# A nanobody at the strand edge of ribosomal protein bL21

A glutamate with its backbone open to hydrogen bonding sat at the centre of the site studied here, on large ribosomal subunit protein bL21 from Rubrobacter xylanophilus. The binder was a nanobody of 113 residues. All structures and binding effects described were inferred by computation, and none was observed experimentally.

Target sequence: MYAVVKSGGKQYRVRQGDELLVERLAGEVGDRVELPVSLRAEEGVLDLEPRTARAEILEHLRGEKLKVYKYKPKKGYRRKKGHRQALTRIRVVEV

Starting nanobody: DVQLQASGGGSVQAGGSLRLSCVASQNIFDRYEVGWYRQVPGSQRERVALIKDVIITYAGSVEGRFTISRDNAKNSIYLQMNNLKPEDSAVYYCRAAGYSEYWGQGTQVTVSS

The predicted pose of the binder on its target:
């Protein structure tokens, strides 16, 4: 059984117990969140009724900062700029 | 400026229910992070329930018992509190935060055992 949940303009296929990173959510570690469910599937049967999935906030973090190779770009280089996404790790409690 | 008015508090026995309401003087709840906080004397205000965009967040201590909702047509948010416990006794404040931050004056909830 799985559900497709929406968060931060993205969708995630999740099952109970899954951990995933999503765009930063409001709240603090230990809080419960309700995420909109687009679809839920059980034993090959799809359920499109509006529902919510529940998850717990485990941590807030930022994505890995990309290396800054300098303010002087080089031919054939990897272009880098300091970039960190504000993220939240959650554990799915119930789908 | 924007004013928030919370109401609906009262005294109930443990296991009882209450519904809090918070009305804004302007149309702000659809664009702000909104929700409910509570405070016991001598403690900091603690989060109870929040809505940001379409995501709802609850403190673990109230999950499954409290339900936050928003009615943008009435400039209101609500907190349905079921299965109340003595530890839920507090002054409950509504809050809206975005470009600016606004707090209601609070409404007292008292749960007797």
């Amino acid at each position: 059984m799985y559900a497709v949940v929406k968060s931060g303009g993205k969708q995630y296929r999740v099952r109970q117990g899954d951990e995933l990173l999503v765009e930063r959510l409001a709240g603090e570690v230990g809080d419960r969140v309700e995420l909109p469910v687009s679809l839920r599937a059980e034993e090959g049967v799809l359920d499109l009724e509006p529902r919510t999935a529940r998850a717990e906030i485990l941590e807030h973090l930022r994505g890995e900062k990309l290396k800054v190779y300098k303010y002087k770009p080089k031919k054939g280089y990897r272009r880098k700029k300091g970039h960190r996404q504000a993220l939240t790790r959650i554990r799915v409690v119930e789908v | 400026d924007v004013q928030l008015q919370a109401s609906g508090g009262g005294s109930v026995q443990a296991g009882g229910s209450l519904r809090l309401s918070c009305v804004a003087s302007q149309n702000i709840f659809d664009r702000y992070e909104v929700g409910w906080y509570r405070q016991v004397p001598g403690s900091q205000r603690e989060r109870v329930a929040l809505i940001k965009d379409v995501i709802i967040t609850y403190a673990g201590s109230v999950e499954g018992r409290f339900t936050i909702s928003r009615d943008n047509a009435k400039n209101s948010i609500y907190l349905q509190m079921n299965n109340l416990k003595p530890e839920d006794s507090a002054v409950y404040y509504c809050r809206a935060a975005g470009y600016s931050e606004y707090w209601g004056q609070g409404t007292q909830v008292t749960v007797s055992s």

Residues are numbered sequentially along each chain, without an antibody numbering scheme. In the starting model, the nanobody's CDR2 lay along a target strand, with Ile56 bonded backbone to backbone with that glutamate, Glu34, and Tyr58 likewise with Arg32. From the framework, Arg47 formed salt bridges with the target's Glu28 and Asp31, and Glu63 with its Arg32 and Arg54. Each round of nanobody replacements was made on, and compared with, the best design so far, called the current lead.

## The paired strand and its neighbours

The first round made the replacement Ile56Lys in CDR2, where the isoleucine had contributed only its backbone bond to the target's Glu34. The variant outperformed the start in silico by a wide margin and became the current lead. The bond persisted, and the nanobody's Glu33 now packed on the target's Ala26. A positive side chain probably suited the acidic neighbour better than a hydrophobic one, although no salt bridge appeared.

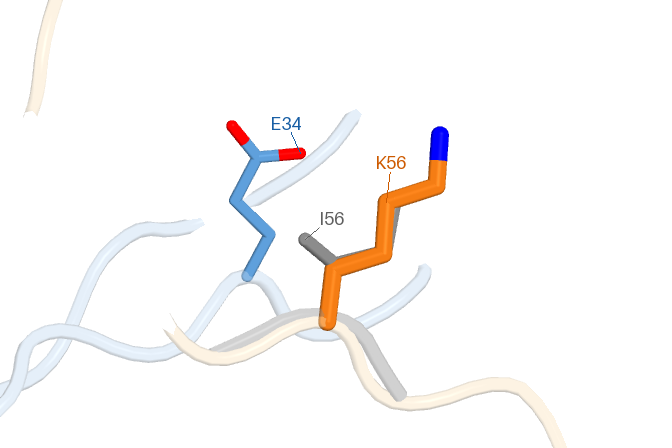
Ile56Lys beside the target's Glu34, with the old side chain in gray, the new one in orange and target residues in blue. The close-ups each come from a single predicted structure, whose polar contacts are dashed; a bond that most other predictions lack is treated as absent in the text.

Next came Ile55Leu with Lys56Arg. Ile55 had packed on the target's Leu25 and Leu35, beside the bond from Lys56 to Glu34. The predicted loss was large, and the complex could not be modelled with confidence. Both replacements conserved chemical character, so shape may have mattered, but neither could be singled out.

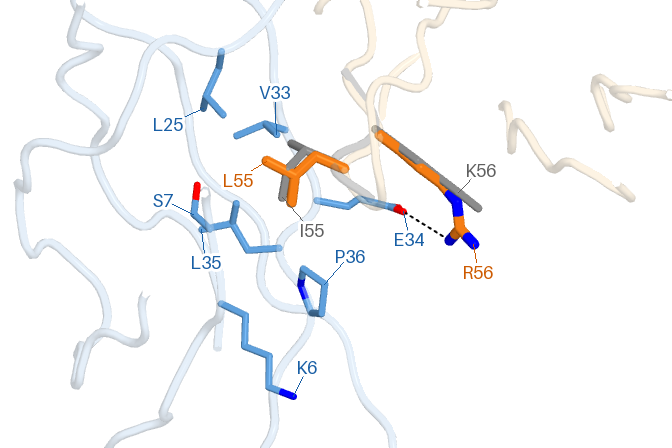
Ile55Leu and Lys56Arg near the target's Leu25, Glu34 and Leu35.

The third round combined Val34Ala in CDR1, which had no lasting target contact, with Val54Glu in CDR2, which had rested on the target's Pro36. This pair came out ahead in the prediction, and both were kept. Glu54 still packed on Pro36, Ile55 gained the target's Ser7, and Lys52 left Ala26. The new acid may have complemented the target's nearby Lys6, though a contribution from Ala34 could not be excluded.

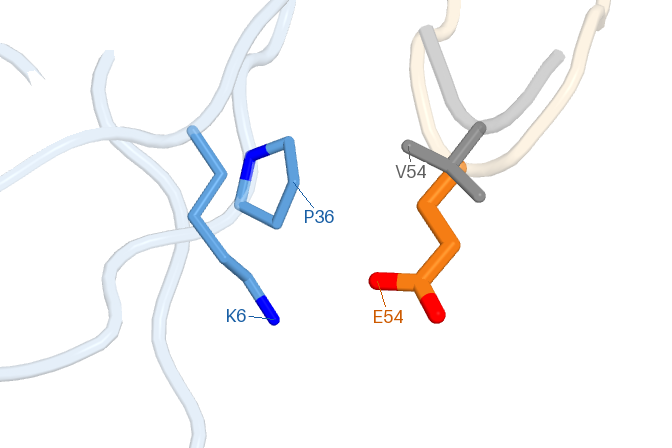
Val54Glu with the target's Lys6 and Pro36.

Lys52Tyr and Ile55Val followed, altering a lysine that no longer held the target and an isoleucine that met Ser7, Leu25 and Leu35. The variant was predicted to bind much worse and gave no reliable pose. Added bulk at 52 or thinner packing at 55 could have been responsible.

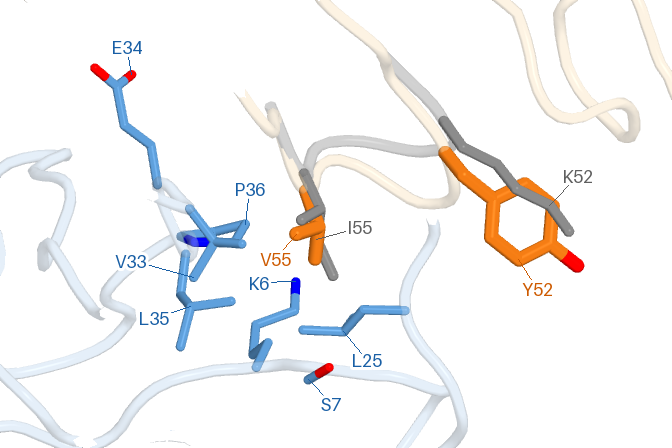
Lys52Tyr and Ile55Val with the target's Ser7, Leu25 and Leu35.

Glu54Trp and Tyr58Arg changed both ends of the paired segment, where Glu54 lay on Pro36 and Tyr58 bonded to Arg32 while packing on the target's Glu34. The design fell far behind in the prediction, with no dependable placement. Conceivably the tryptophan was too large, or the arginine was repelled by the target's Arg32 and Arg54.

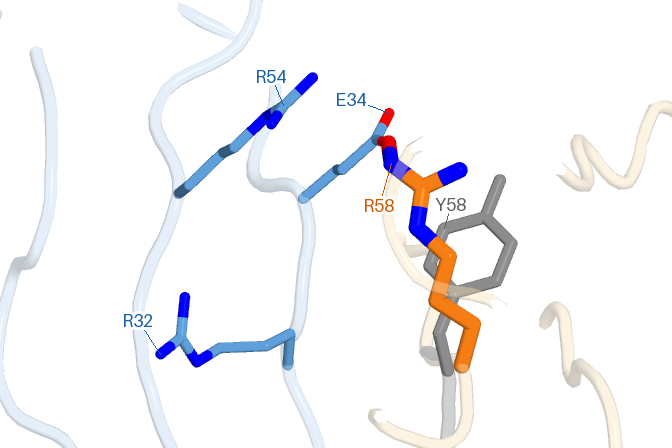
Tyr58Arg among the target's Arg32, Glu34 and Arg54.

The sixth round paired Ile55Val, on the Ser7, Leu25 and Leu35 patch, with Tyr58Trp, opposite the target's Arg32 and Glu34. It underperformed heavily in silico. Yet Val55 kept the same partners, and Trp58 retained the backbone bond while packing on Arg32, Val33 and Glu34. Salt bridges formed from Arg47 to Glu28 and from Lys56 to Glu34, although Thr57 lost the target's Asp31. These contacts did not account for so large a loss.

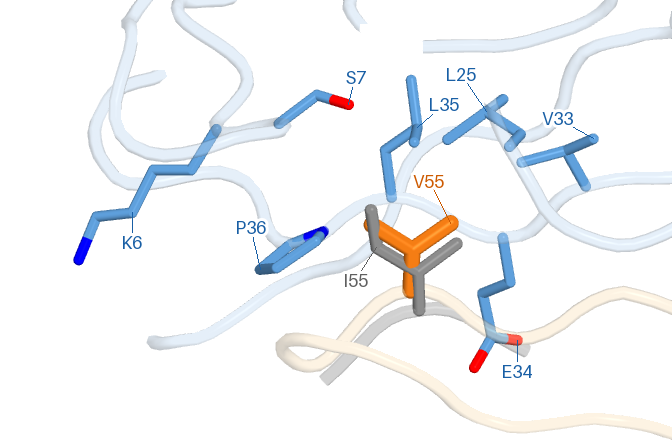
Ile55Val with the target's Ser7, Leu25 and Leu35.

Glu54Asp with Ile55Val then shortened the residues that met Pro36 and the neighbouring patch, each by one carbon. A predicted loss resulted. Asp54 only grazed the target's Glu34 and Pro36, and Val55 retained Leu35 alone, although Arg47 again bridged to Glu28. Both side chains appeared to lack reach.

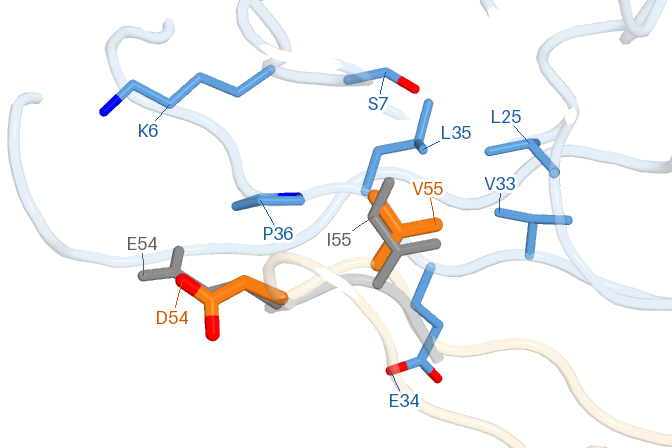
Glu54Asp and Ile55Val near the target's Lys6, Leu35 and Pro36.

## Position 57 and the Ala26 loop

Thr57Ile was introduced with Tyr99Asp. The CDR2 threonine had hydrogen bonded to the backbone of the target's Ala26 and packed on Asp31 and Val33, whereas the CDR3 tyrosine had no steady contact. The variant was predicted to bind better and became the current lead. Ile57 gave up the hydrogen bond but packed on Ala26, Asp31 and Val33, while the nanobody's Glu33 slipped off Ala26. Since Asp99 made no steady contact either, hydrophobic packing at 57 was the likelier, though unproven, cause.

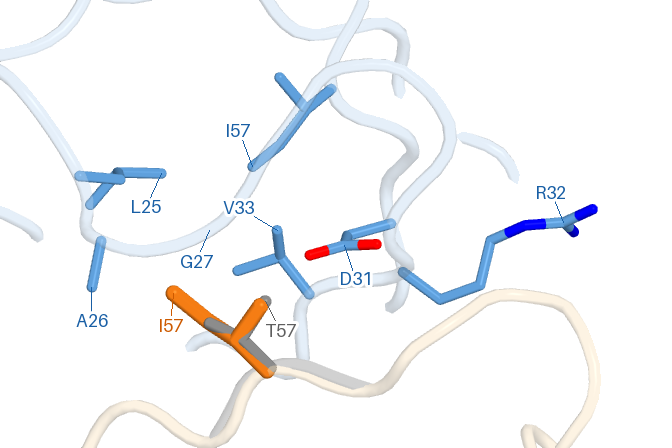
Thr57Ile with the target's Ala26, Asp31 and Val33.

The ninth round combined Ile55Val, whose isoleucine now touched Ser7 and Leu35, with Ile57Thr, at the contact with Ala26, Asp31 and Val33. It came out behind in the prediction. Thr57 recovered its hydrogen bond, the nanobody's Glu33 returned to Ala26, and Val55 packed on Leu25 and Leu35. The polar bond apparently did not compensate for having smaller side chains at both positions.

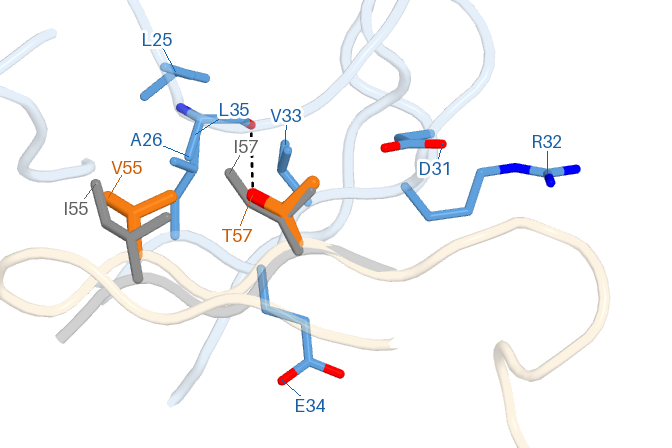
Ile55Val and Ile57Thr with the target's Ala26, Val33 and Leu35.

## The flanks of CDR2 and the adjoining CDR1

Glu54Asp was next tried with Tyr58Val. In the current lead, Glu54 formed a salt bridge with the target's Lys6 besides packing on Pro36, and Tyr58 still met Arg32 and Glu34. The predicted loss was large. Asp54 lost the bridge and scarcely reached Pro36, Val58 kept only its backbone bond, and Glu63 parted from the target's Arg54. New packing of Glu33 on Ala26 and of Lys56 on the target's Glu34 seemingly could not offset losses at both ends.

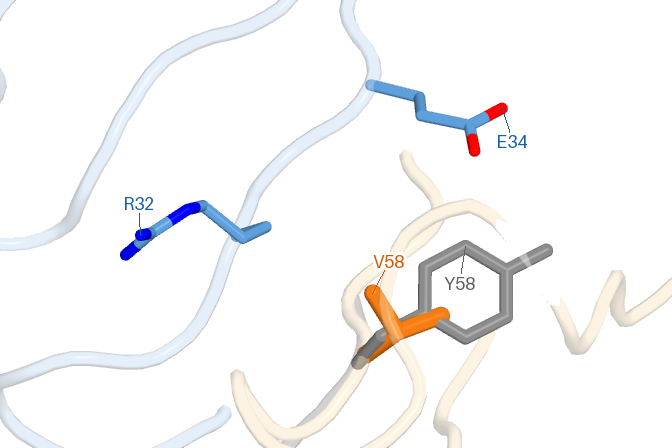
Tyr58Val opposite the target's Arg32 and Glu34.

Arg31Lys altered a CDR1 residue with no persistent target contact. Predicted binding was essentially unchanged, and the current lead stood. The lysine likewise stayed clear of the target and preserved the charge, which probably explained the tie.

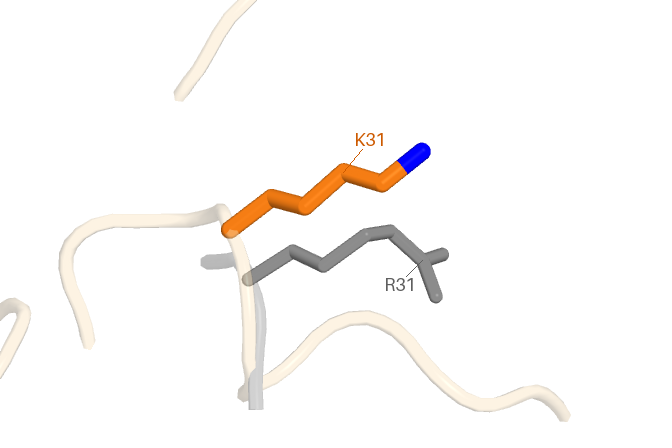
Arg31Lys, with no target residue near enough to be drawn.

Glu54Met and Tyr58Arg replaced the partner of Lys6 and Pro36 and the ring lying on the target's Glu34. The variant underperformed markedly in silico. Met54 packed on Pro36 but could not form the salt bridge. Arg58 kept the backbone bond and bridged to Glu34, yet approached the target's Arg54. The lost bridge and the proximity of like charges may have outweighed the new pairing.

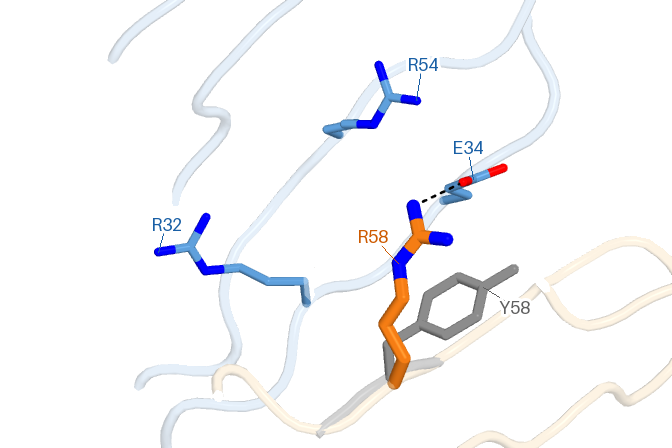
Tyr58Arg near the target's Arg32, Glu34 and Arg54.

The following round made Glu33Gly in CDR1, where the side chain had brushed the target's Ala26, and Ile55His, at the contact with Ser7 and Leu35. Binding was predicted to be far worse. Gly33 had no steady contact, while His55 hydrogen bonded to Ser7 and packed on Ser7, Leu25 and Val33, but no longer on Leu35. A polar ring may have suited this largely hydrophobic patch poorly, and glycine may have loosened CDR1.

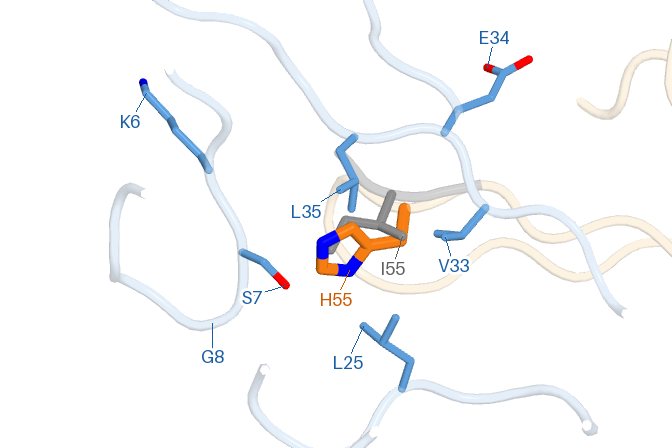
Ile55His with the target's Ser7, Leu25, Val33 and Leu35.

Glu54Trp and Ile55Leu together changed the residues facing Lys6 and Pro36, and Ser7 and Leu35. The design came out far behind in the prediction and had no trustworthy pose. Each replacement had appeared in an earlier pair with the same result, suggesting poor steric fit, though neither was tested alone.

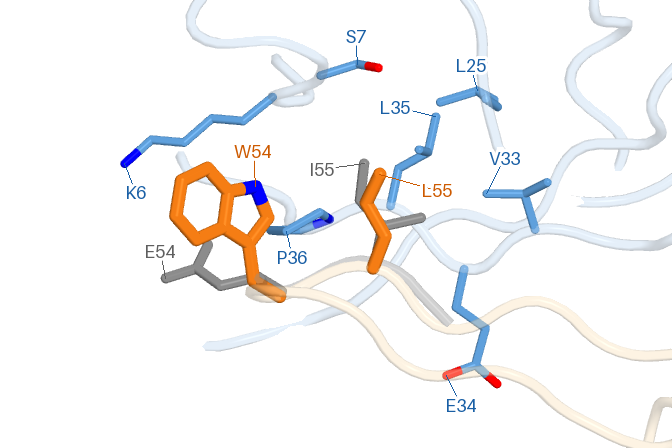
Glu54Trp and Ile55Leu near the target's Lys6, Ser7, Leu35 and Pro36.

## Around position 58 and the interface rim

Ala59Thr, at a CDR2 position that just reached the target's Asp31, was combined with Ala97Lys in CDR3, which had no stable contact. The pair produced a predicted gain, and both entered the current lead. Thr59 remained marginal to Asp31 and Lys97 made no steady contact, so the interface offered no explanation.

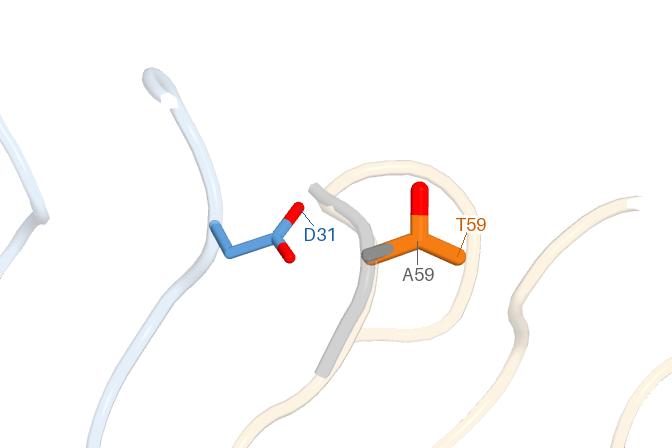
Ala59Thr beside the target's Asp31.

Lys56Asp and Tyr58Pro changed the residues bonded to the backbones of the target's Glu34 and Arg32. This variant was predicted to bind far worse, and no convincing complex emerged. Proline lacks an amide hydrogen and distorts strands, while aspartate would have faced an acidic neighbour, so either could have disrupted the pairing.

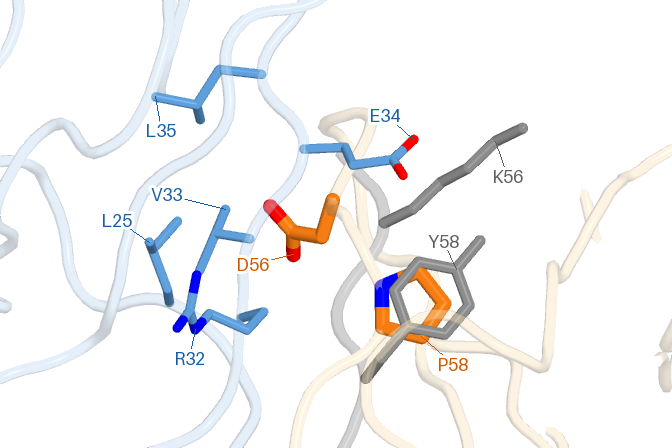
Lys56Asp and Tyr58Pro laid onto the earlier design's pose, near the target's Arg32 and Glu34.

Tyr58Phe removed only the hydroxyl from the residue that bonded to Arg32 and packed on the target's Glu34. It finished about level in the prediction, and tyrosine was retained. Phe58 preserved both interactions, implying that the hydroxyl contributed little.

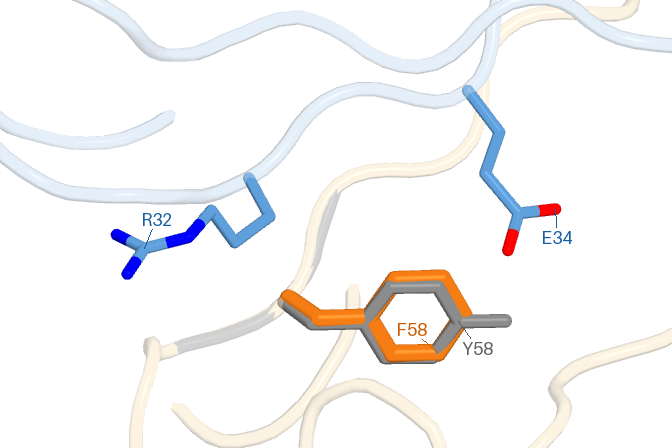
Tyr58Phe with the target's Arg32 and Glu34.

Glu33Asp, shortening a CDR1 residue then packed on the target's Ala26, accompanied Tyr58Pro at the Arg32 and Glu34 contact. A large predicted loss followed, without a credible pose. Proline, shared with the sixteenth round, was the stronger suspect, although its effect was never isolated.

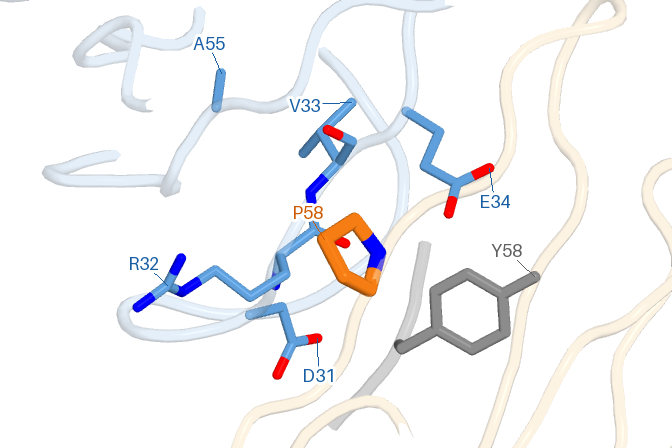
Tyr58Pro laid onto the earlier design's pose, near the target's Arg32, Val33 and Glu34.

## What the target wants from a binder

The best design overall came from the fifteenth round and carried Val34Ala, Val54Glu, Ile56Lys, Thr57Ile, Ala59Thr, Ala97Lys and Tyr99Asp. It far outperformed the start in silico, with a confidently modelled interface.

Final nanobody: DVQLQASGGGSVQAGGSLRLSCVASQNIFDRYEAGWYRQVPGSQRERVALIKDEIKIYTGSVEGRFTISRDNAKNSIYLQMNNLKPEDSAVYYCRAKGDSEYWGQGTQVTVSS

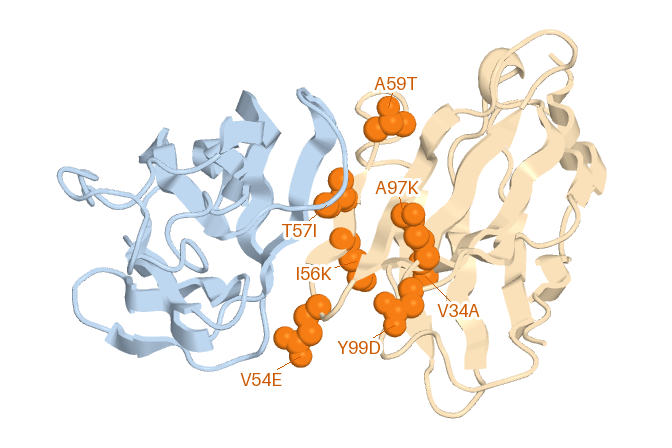
The final complex, with the target in pale blue, the nanobody in pale orange and side chains differing from the start as orange spheres.

The predictions favored a CDR2 paired through the backbones of positions 56 and 58 with the target's Glu34 and Arg32. They preferred lysine over isoleucine at 56, the only gain traced to a single replacement, and tyrosine or phenylalanine at 58. The leading designs had glutamate at 54, long enough to reach Lys6 while resting on Pro36, isoleucine at 55 against Ser7, Leu25 and Leu35, and isoleucine at 57 against Ala26, Asp31 and Val33. Around this core, the nanobody's Glu33 and Leu50 packed on Ala26, and the untested framework residues Arg47 and Glu63 matched the charges of the target's Asp31 and of its Arg32 and Arg54, respectively.

The predictions disfavored designs with aspartate, methionine or tryptophan at 54, valine, leucine or histidine at 55, aspartate at 56, or proline, valine, arginine or tryptophan at 58. Because all of these were tested in pairs, their individual costs remained uncertain. An added hydrogen bond or salt bridge did not ensure a predicted gain, and the models consistently favored keeping the strand pairing and its close packing intact.